The target was a bacterial DUF433 domain-containing protein: MKNGIDGILVSSPETCGGRIRIDGTRITVQQIAVWYKQGYSPEELADHYPHLTLAQVYTALAYYHANKSEIETALVYEKQEAERLEREYMKMRSRNHADSLIC

The starting design was a 94-residue minibinder: QRALKEFLKNEKVREIFKEPESQAFLGMLYIGVIKGNEELFNNNISRLSREISKRGLSSEASALLRYFSDPSEQKEALIELLDYLGISIDDLLQ

Structure prediction before any mutation:
């Protein structure tokens, strides 16, 4: 049964915060969903990311659709946190650059 | 890691990483690593890869994505990249 889909997706407490991912990678189903929602086709993802196969991408997308509410909620939280961190960093960096130019 | 250093032998790639916008992306990569925020990390890898690809360096852009694809080495790989470029983590955070 080497061509089955069992074992394509795994989770473990110590990897990616326990989020479900493609076995042998740190690419979470969440990340596949993000790329898919940005408009990348499964074929494009498998072509552009050399450690991804089409079977892995489709299995991740199937999982995403079966668990969409949970994954979308996690994505909103992580996106909000990423935006907050980015704003704080960019504000700090602009201030530091202005100070450097004045001095 | 060996592949990252080989890709950086391209002077155009090194120049791109020294641009102020790219340094901001590098700072956000580091924050993504220390806060454990994969969206922040991956967004900024993509931004850097896009900057390289826009200059016709598609092979180098792909190599960057591959190099940072192993989560167990992302922090060490980023530190090695910054050291190679002569960019201080402290400067990125200040």
């Amino acid at each position: 049964m080497k061509n089955g889909i069992d074992g394509i997706l795994v989770s473990s407490p110590e990897t990616c915060g326990g989020r479900i991912r493609i076995d042998g990678t740190r690419i979470t189903v969440q990340q596949i969903a993000v790329w898919y929602k940005q408009g990348y086709s499964p074929e494009e993802l498998a072509d552009h990311y050399p450690h991804l196969t089409l079977a892995q991408v489709y299995t991740a997308l199937a999982y995403y659709h079966a668990n969409k509410s949970e994954i979308e909620t996690a994505l909103v939280y992580e996106k909000q946190e990423a935006e907050r961190l980015e704003r704080e960093y960019m504000k700090m960096r602009s201030r530091n650059h202005a100070d450097s130019l004045i001095c | 890691q060996r592949a990252l250093k080989e890709f950086l032998k391209n002077e155009k790639v090194r120049e791109i990483f020294k641009e102020p916008e790219s340094q901001a992306f590098l700072g956000m990569l580091y924050i993504g690593v220390i806060k454990g925020n994969e969206e922040l990390f991956n967004n900024n890898i993509s931004r850097l890869s896009r900057e390289i690809s826009k200059r016709g360096l598609s092979s180098e852009a792909s190599a960057l994505l591959r190099y940072f694809s192993d989560p167990s080495e992302q922090k060490e790989a980023l530190i090695e990249l910054l050291d190679y470029l002569g960019i201080s983590i402290d400067d990125l955070l200040q």

The site was mostly helical. The binder's third and fourth helices lay against target residues Glu78 to Arg93, the fourth also reached target Gln31, and the binder's C-terminus met target Tyr89 and Asn96. All structures were models, and effects on binding were predicted by scoring them, not measured.

The first variant was S69G/Q94Y. Binder Ser69 had no steady partner, and the Gln94 backbone hydrogen-bonded to target Asn96. Computed binding was essentially unchanged, and the starting design stayed. Gly69 grazed target Ile27 and Tyr49, while Tyr94 rested on target Asn96, apparently an even trade.

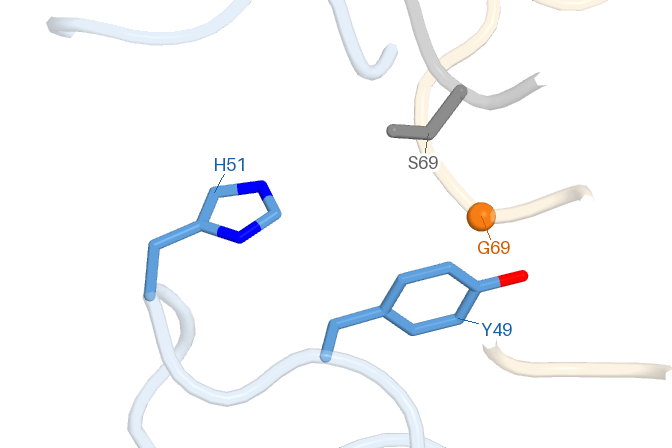
S69G near target Tyr49 and His51, with the old side chain gray, the new one orange and target residues blue. Throughout, dashed lines are the polar contacts of just the one model drawn; the text follows the consensus of the predictions, so the two can differ.

In N37Y/E39M/R66N, the binder's loop residue Asn37 had bonded to the target Glu78 backbone and touched Ala82. Binder Glu39 had lain against target Glu78, Lys79 and Ala82, and Arg66 had no steady contact. The variant was a poorer predicted binder and could not be placed reliably. Loss of the Asn37 hydrogen bond was one possible cause.

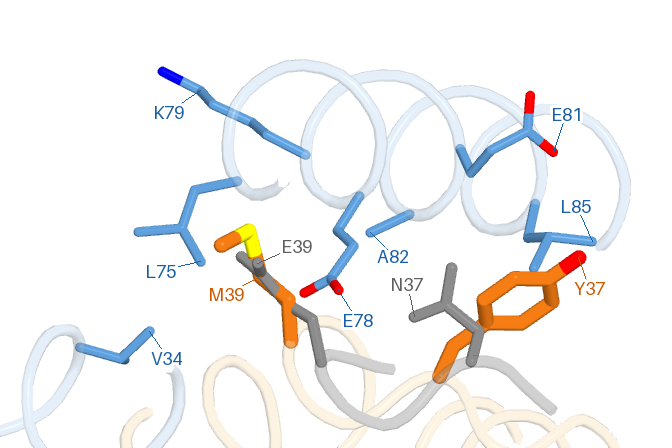
E39M and N37Y near target Glu78, Lys79 and Ala82.

N42L/L92W replaced binder Asn42, which hydrogen-bonded to target Gln31, and Leu92, whose backbone bonded to target Tyr89. Computed binding went down sharply. No dependable pose emerged, so crowding by either side chain remained a guess.

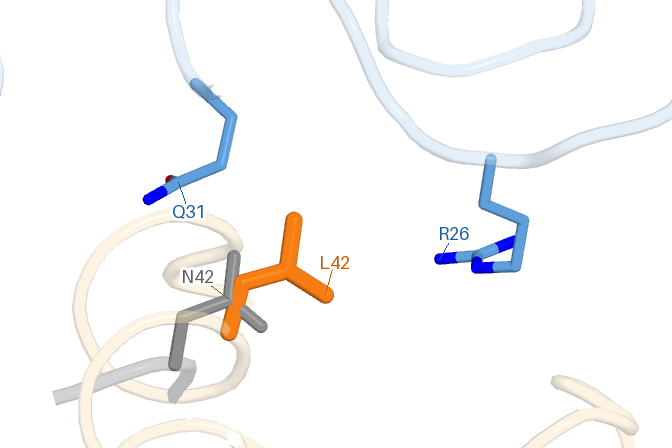
N42L near target Arg26 and Gln31.

N42A/S46N/Q94N changed the same Asn42, the unengaged Ser46, and Gln94 beside target Asn96. The modelled interface improved, and this became the running best. Ala42 sat against target Trp35, and Asn46 hydrogen-bonded to target Gln38 and Tyr40. A methyl group by the indole and a longer polar side chain one turn away may together have seated the fourth helix better.

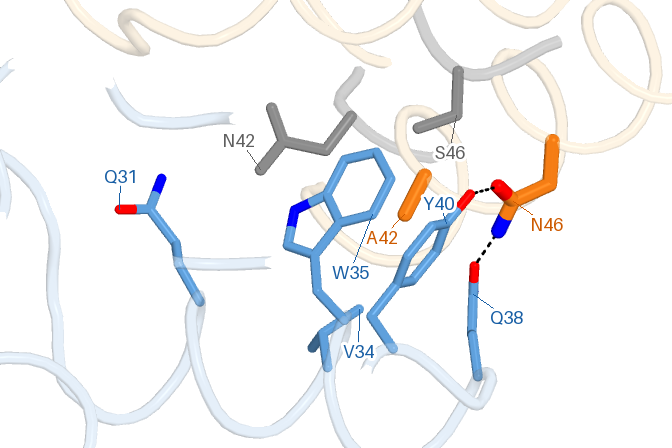
N42A and S46N near target Trp35, Gln38 and Tyr40.

E39V/L48I altered binder Glu39, then against target Lys79 and Ala82, and Leu48, which had no steady partner. Computed binding went up, and both edits were carried forward. Val39 covered target Glu78, Lys79 and Ala82, Ile48 stayed unengaged, and binder Glu38 gained a salt bridge to target Arg19 and a hydrogen bond to Gln30. Valine probably suited the patch's aliphatic carbons while removing an acid near target Glu78.

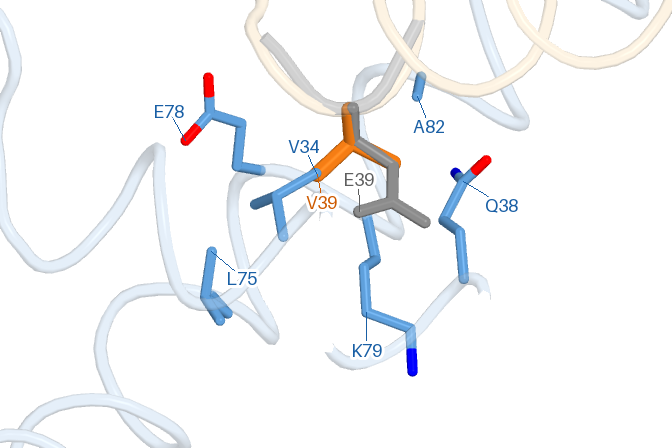
E39V near target Glu78, Lys79 and Ala82.

M28R/V39L enlarged that valine and replaced binder Met28, which lay on target Glu86 and Tyr89. The result was far inferior by the score. Arg28 formed a salt bridge with target Glu86, but Leu39 missed target Ala82, and binder Pro20 and Ala24 lost target Arg93. Either larger side chain may have disturbed the fit by more than the new ion pair repaid.

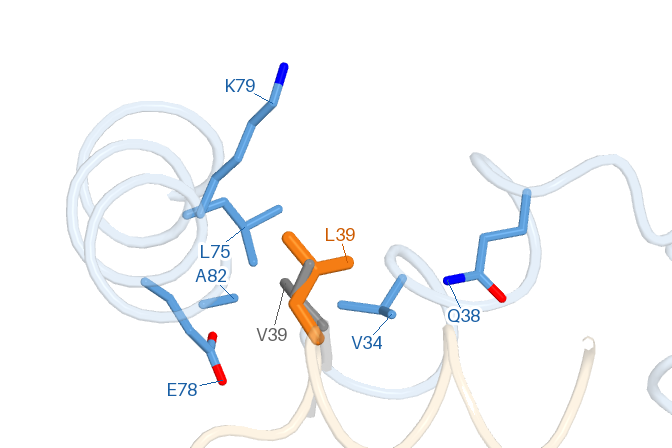
V39L near target Glu78, Lys79 and Ala82.

N37F/A42N/N94Q changed Asn37 at target Glu78 and Ala82, Ala42 on target Trp35, and Asn94, which brushed target Asn96. It was a much poorer predicted binder, with no trustworthy placement. Two edits merely restored starting residues, so suspicion fell on Phe37, whose ring cannot supply the amide's hydrogen bond.

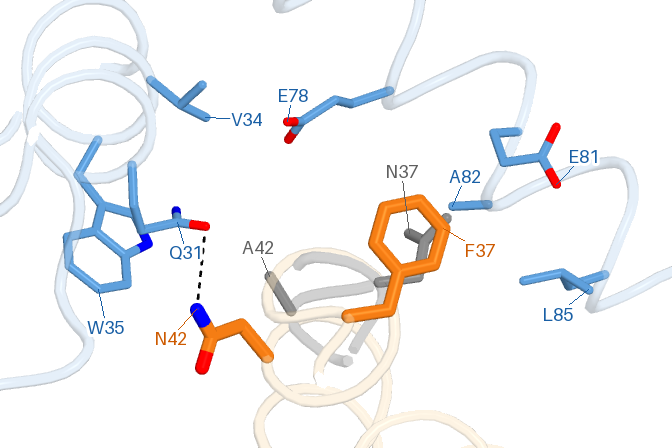
N37F and A42N near target Trp35, Glu78 and Ala82.

Before G27A/R47W/L65E, binder Gly27 grazed target Tyr89, Arg47 paired with target Glu86, and Leu65 nestled against target Trp35, Tyr40 and His48. Computed binding went down steeply, and the pose was uncertain. Removing a salt bridge and putting a charge among aromatic rings were both plausible causes.

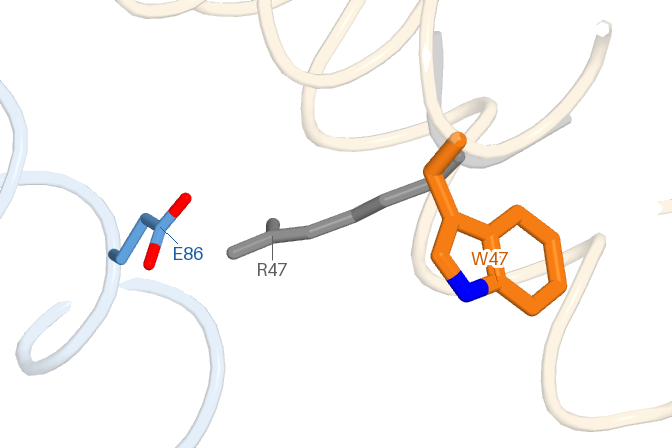
R47W near target Glu86, with the variant laid onto the earlier design's pose.

Q23Y/N43D/L92Y replaced Gln23, lightly touching target Tyr89 and Arg93; Asn43, bonded to target Gln38; and Leu92, backbone-bonded to target Tyr89. The modelled interface deteriorated. Tyr23 reached target Leu101, Asp43 kept its bond, and Tyr92 lay on target Tyr89 and Met92. The added packing perhaps failed to offset losing the backbone bond at 92 and a bond from binder Arg50 to the target Gln38 backbone.

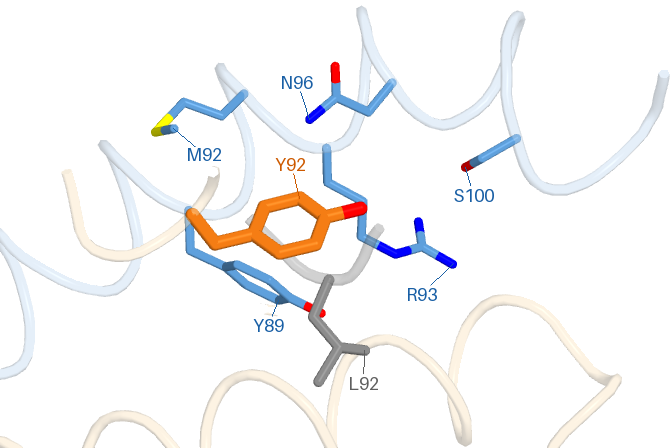
L92Y near target Tyr89 and Met92, with the old binder laid onto the new pose.

A42E/R66L/L93P changed Ala42 on target Trp35, Arg66, by now salt-bridged to target Asp47 and touching His48, and Leu93, which skimmed target Tyr89 and Met92. By the score it was greatly inferior. The binder shifted, Glu42 made only glancing contacts and Leu66 none that held, although Pro93 met target Tyr89. An acid beside the indole and the lost salt bridge probably both hurt.

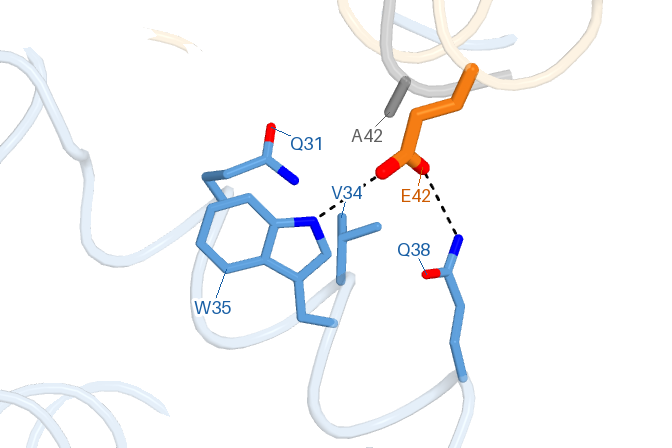
A42E near target Gln31, Trp35 and Gln38.

M28H/N37D exchanged Met28, on target Glu86 and Tyr89, and Asn37, bonded to the target Glu78 backbone. Computed binding went far down, and no pose was reliable. Aspartate cannot donate that bond and might repel the glutamate, though histidine could also have fitted less well than flexible methionine.

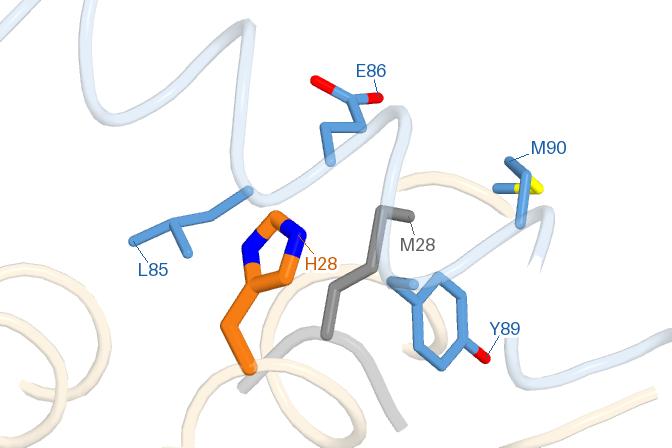
M28H near target Glu86, Tyr89 and Met90.

A24D/S72D/L93F replaced Ala24, against target Arg93; the unengaged loop residue Ser72; and Leu93, at the edge of target Tyr89 and Met92. This was a better predicted binder and became the running best. Asp24 and Asp72 formed salt bridges with target Arg93 and Arg26, respectively. Phe93 settled on target Tyr89 and Met92, its backbone bonding to Asn96. Matched charges and fuller nonpolar contact could each have contributed.

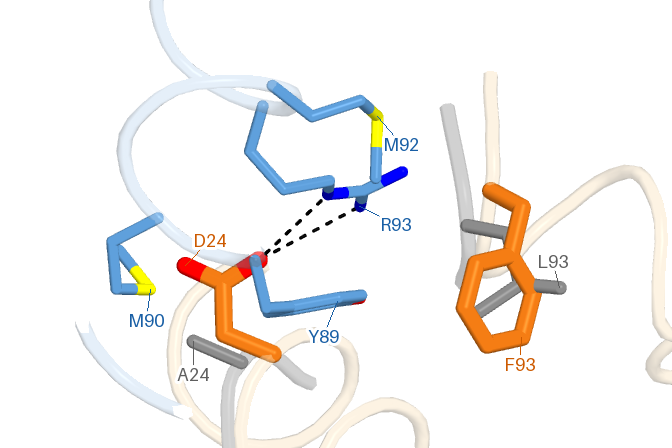
A24D and L93F near target Tyr89, Met92 and Arg93.

G36N/A42V/F93H altered Gly36, just touching target Glu78, Ala42 on target Trp35, and Phe93 on target Tyr89 and Met92. Computed binding stayed about level, and the edits were not kept. Asn36 grazed target Arg19 and Glu78, Val42 added target Val34, and His93 only brushed target Met92. Gains at 42 may have balanced losses at 93.

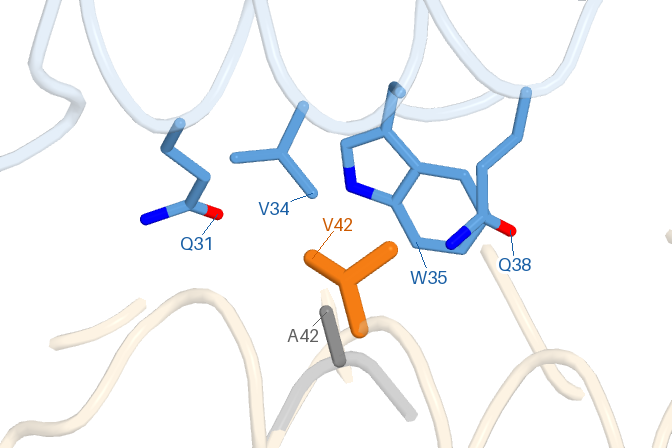
A42V near target Val34 and Trp35.

Q23R/E38D/A42N changed the peripheral Gln23, Ala42 on target Trp35, and Glu38, which bonded to target Arg19 and Gln31 but lay near the like charge of target Glu78. The modelled interface deteriorated badly. Arg23 stayed marginal, Asp38 kept the salt bridge and the repulsion, and Asn42 bonded to target Trp35. Binder Phe41 and Ile45 both lost that tryptophan, suggesting that the new polar contact came at the expense of packing.

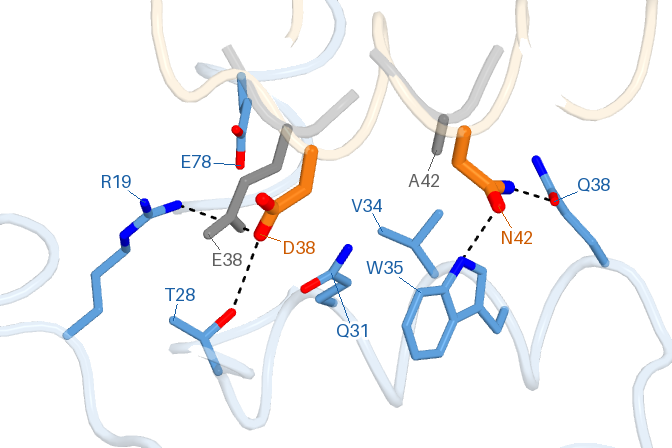
E38D and A42N near target Arg19, Trp35 and Glu78.

I31K/L65N/P71M replaced three nonpolar contacts: Ile31 on target Leu85 and Tyr89, Leu65 on target Trp35, Tyr40 and His48, and Pro71 on target Ile27. It was inferior by the score. Lys31 kept only target Leu85, Asn65 bonded to target Tyr40 but left Trp35, and Met71 found no steady partner. Thinner hydrophobic coverage was the likely cost.

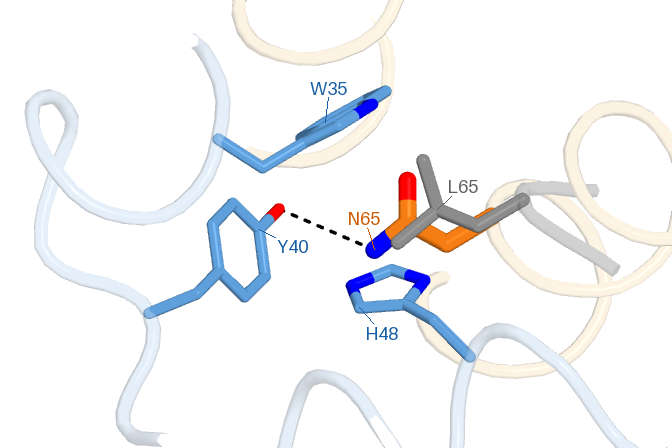
L65N near target Trp35, Tyr40 and His48.

In G27V/G36Q/P71E, the glycines had grazed target Tyr89 and Glu78, respectively, and Pro71 had rested on target Ile27. Computed binding went down. Val27 met target Tyr89, the Gln36 backbone bonded to target Arg19, and Glu71 bonded to target Thr15. Binder Phe41 and Ile45 again lost target Trp35, which may have outweighed these additions.

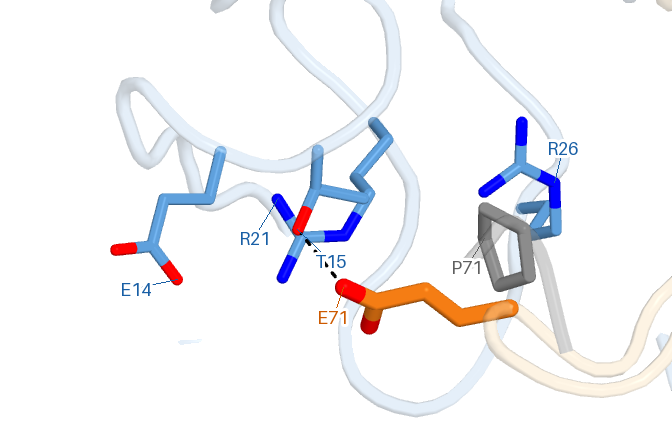
P71E near target Thr15 and Arg26, with the old binder laid onto the new pose.

Q23K/E38I/S58G changed Gln23, skimming target Tyr89 and Arg93; Glu38, among target Arg19, Gln31 and Glu78; and the unengaged Ser58. The modelled interface improved, and the edits were kept. Ile38 lay against target Gln30, Gln31 and Val34 and retained the backbone bond to target Glu78, while Lys23 and Gly58 added no contacts. Packing and relief from repulsion probably outweighed the lost salt bridge, although E38I was never tested alone.

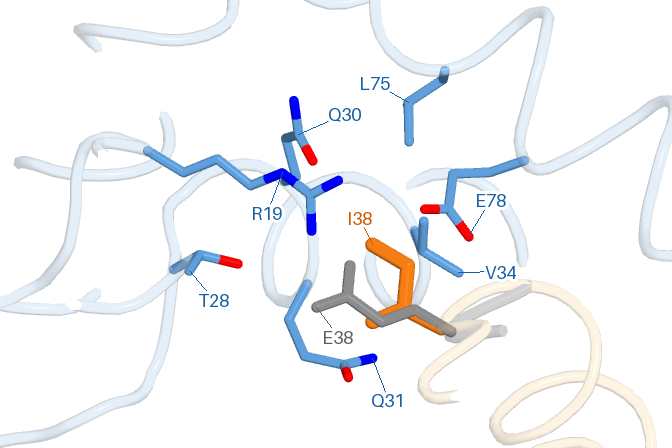
E38I near target Gln30, Gln31, Val34 and Glu78.

That variant was the best overall, a far better predicted binder than the start, with a confidently modelled interface: QRALKEFLKNEKVREIFKEPESKDFLGMLYIGVIKGNIVLFANNINRISREISKRGLGSEASALLRYFSDPDEQKEALIELLDYLGISIDDLFN

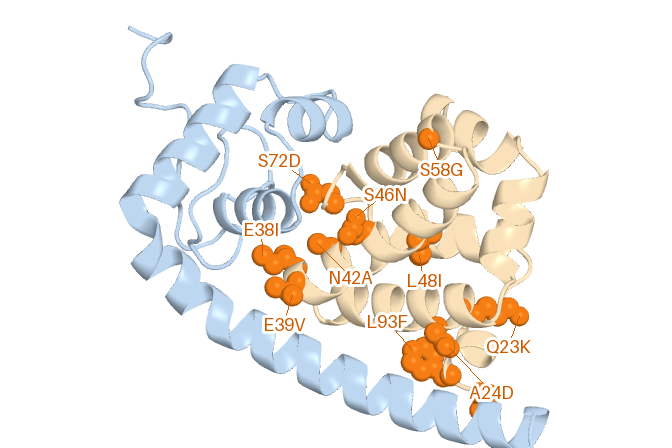
The final complex, with the target pale blue, the binder pale orange and side chains that differ from the start as orange spheres.

The predictions favored a largely nonpolar fourth helix on the binder: Ile38 against target Val34, compact Val39 and Leu40 around target Ala82, and Phe41, a small Ala42 and Ile45 around target Trp35. Binder Met28, Ile31 and Phe93 gave target Tyr89 similar cover, and Leu65 met target Tyr40 and His48. Around this packing they favored binder amides at 37, 43 and 46, bonded to target Glu78, Gln38 and Tyr40. They also favored matched charges, with binder Asp24 and Asp72 facing target Arg93 and Arg26, and binder Arg47 and Arg66 facing target Glu86 and Asp47.

Because edits came in groups, each preference remained an inference. On that footing, the predictions argued against aromatic or acidic replacements for binder Asn37, polar or charged residues at 28, 31 and 65, and anything larger than valine at 42. New hydrogen bonds did not appear to compensate when the binder's packing around target Trp35 came apart.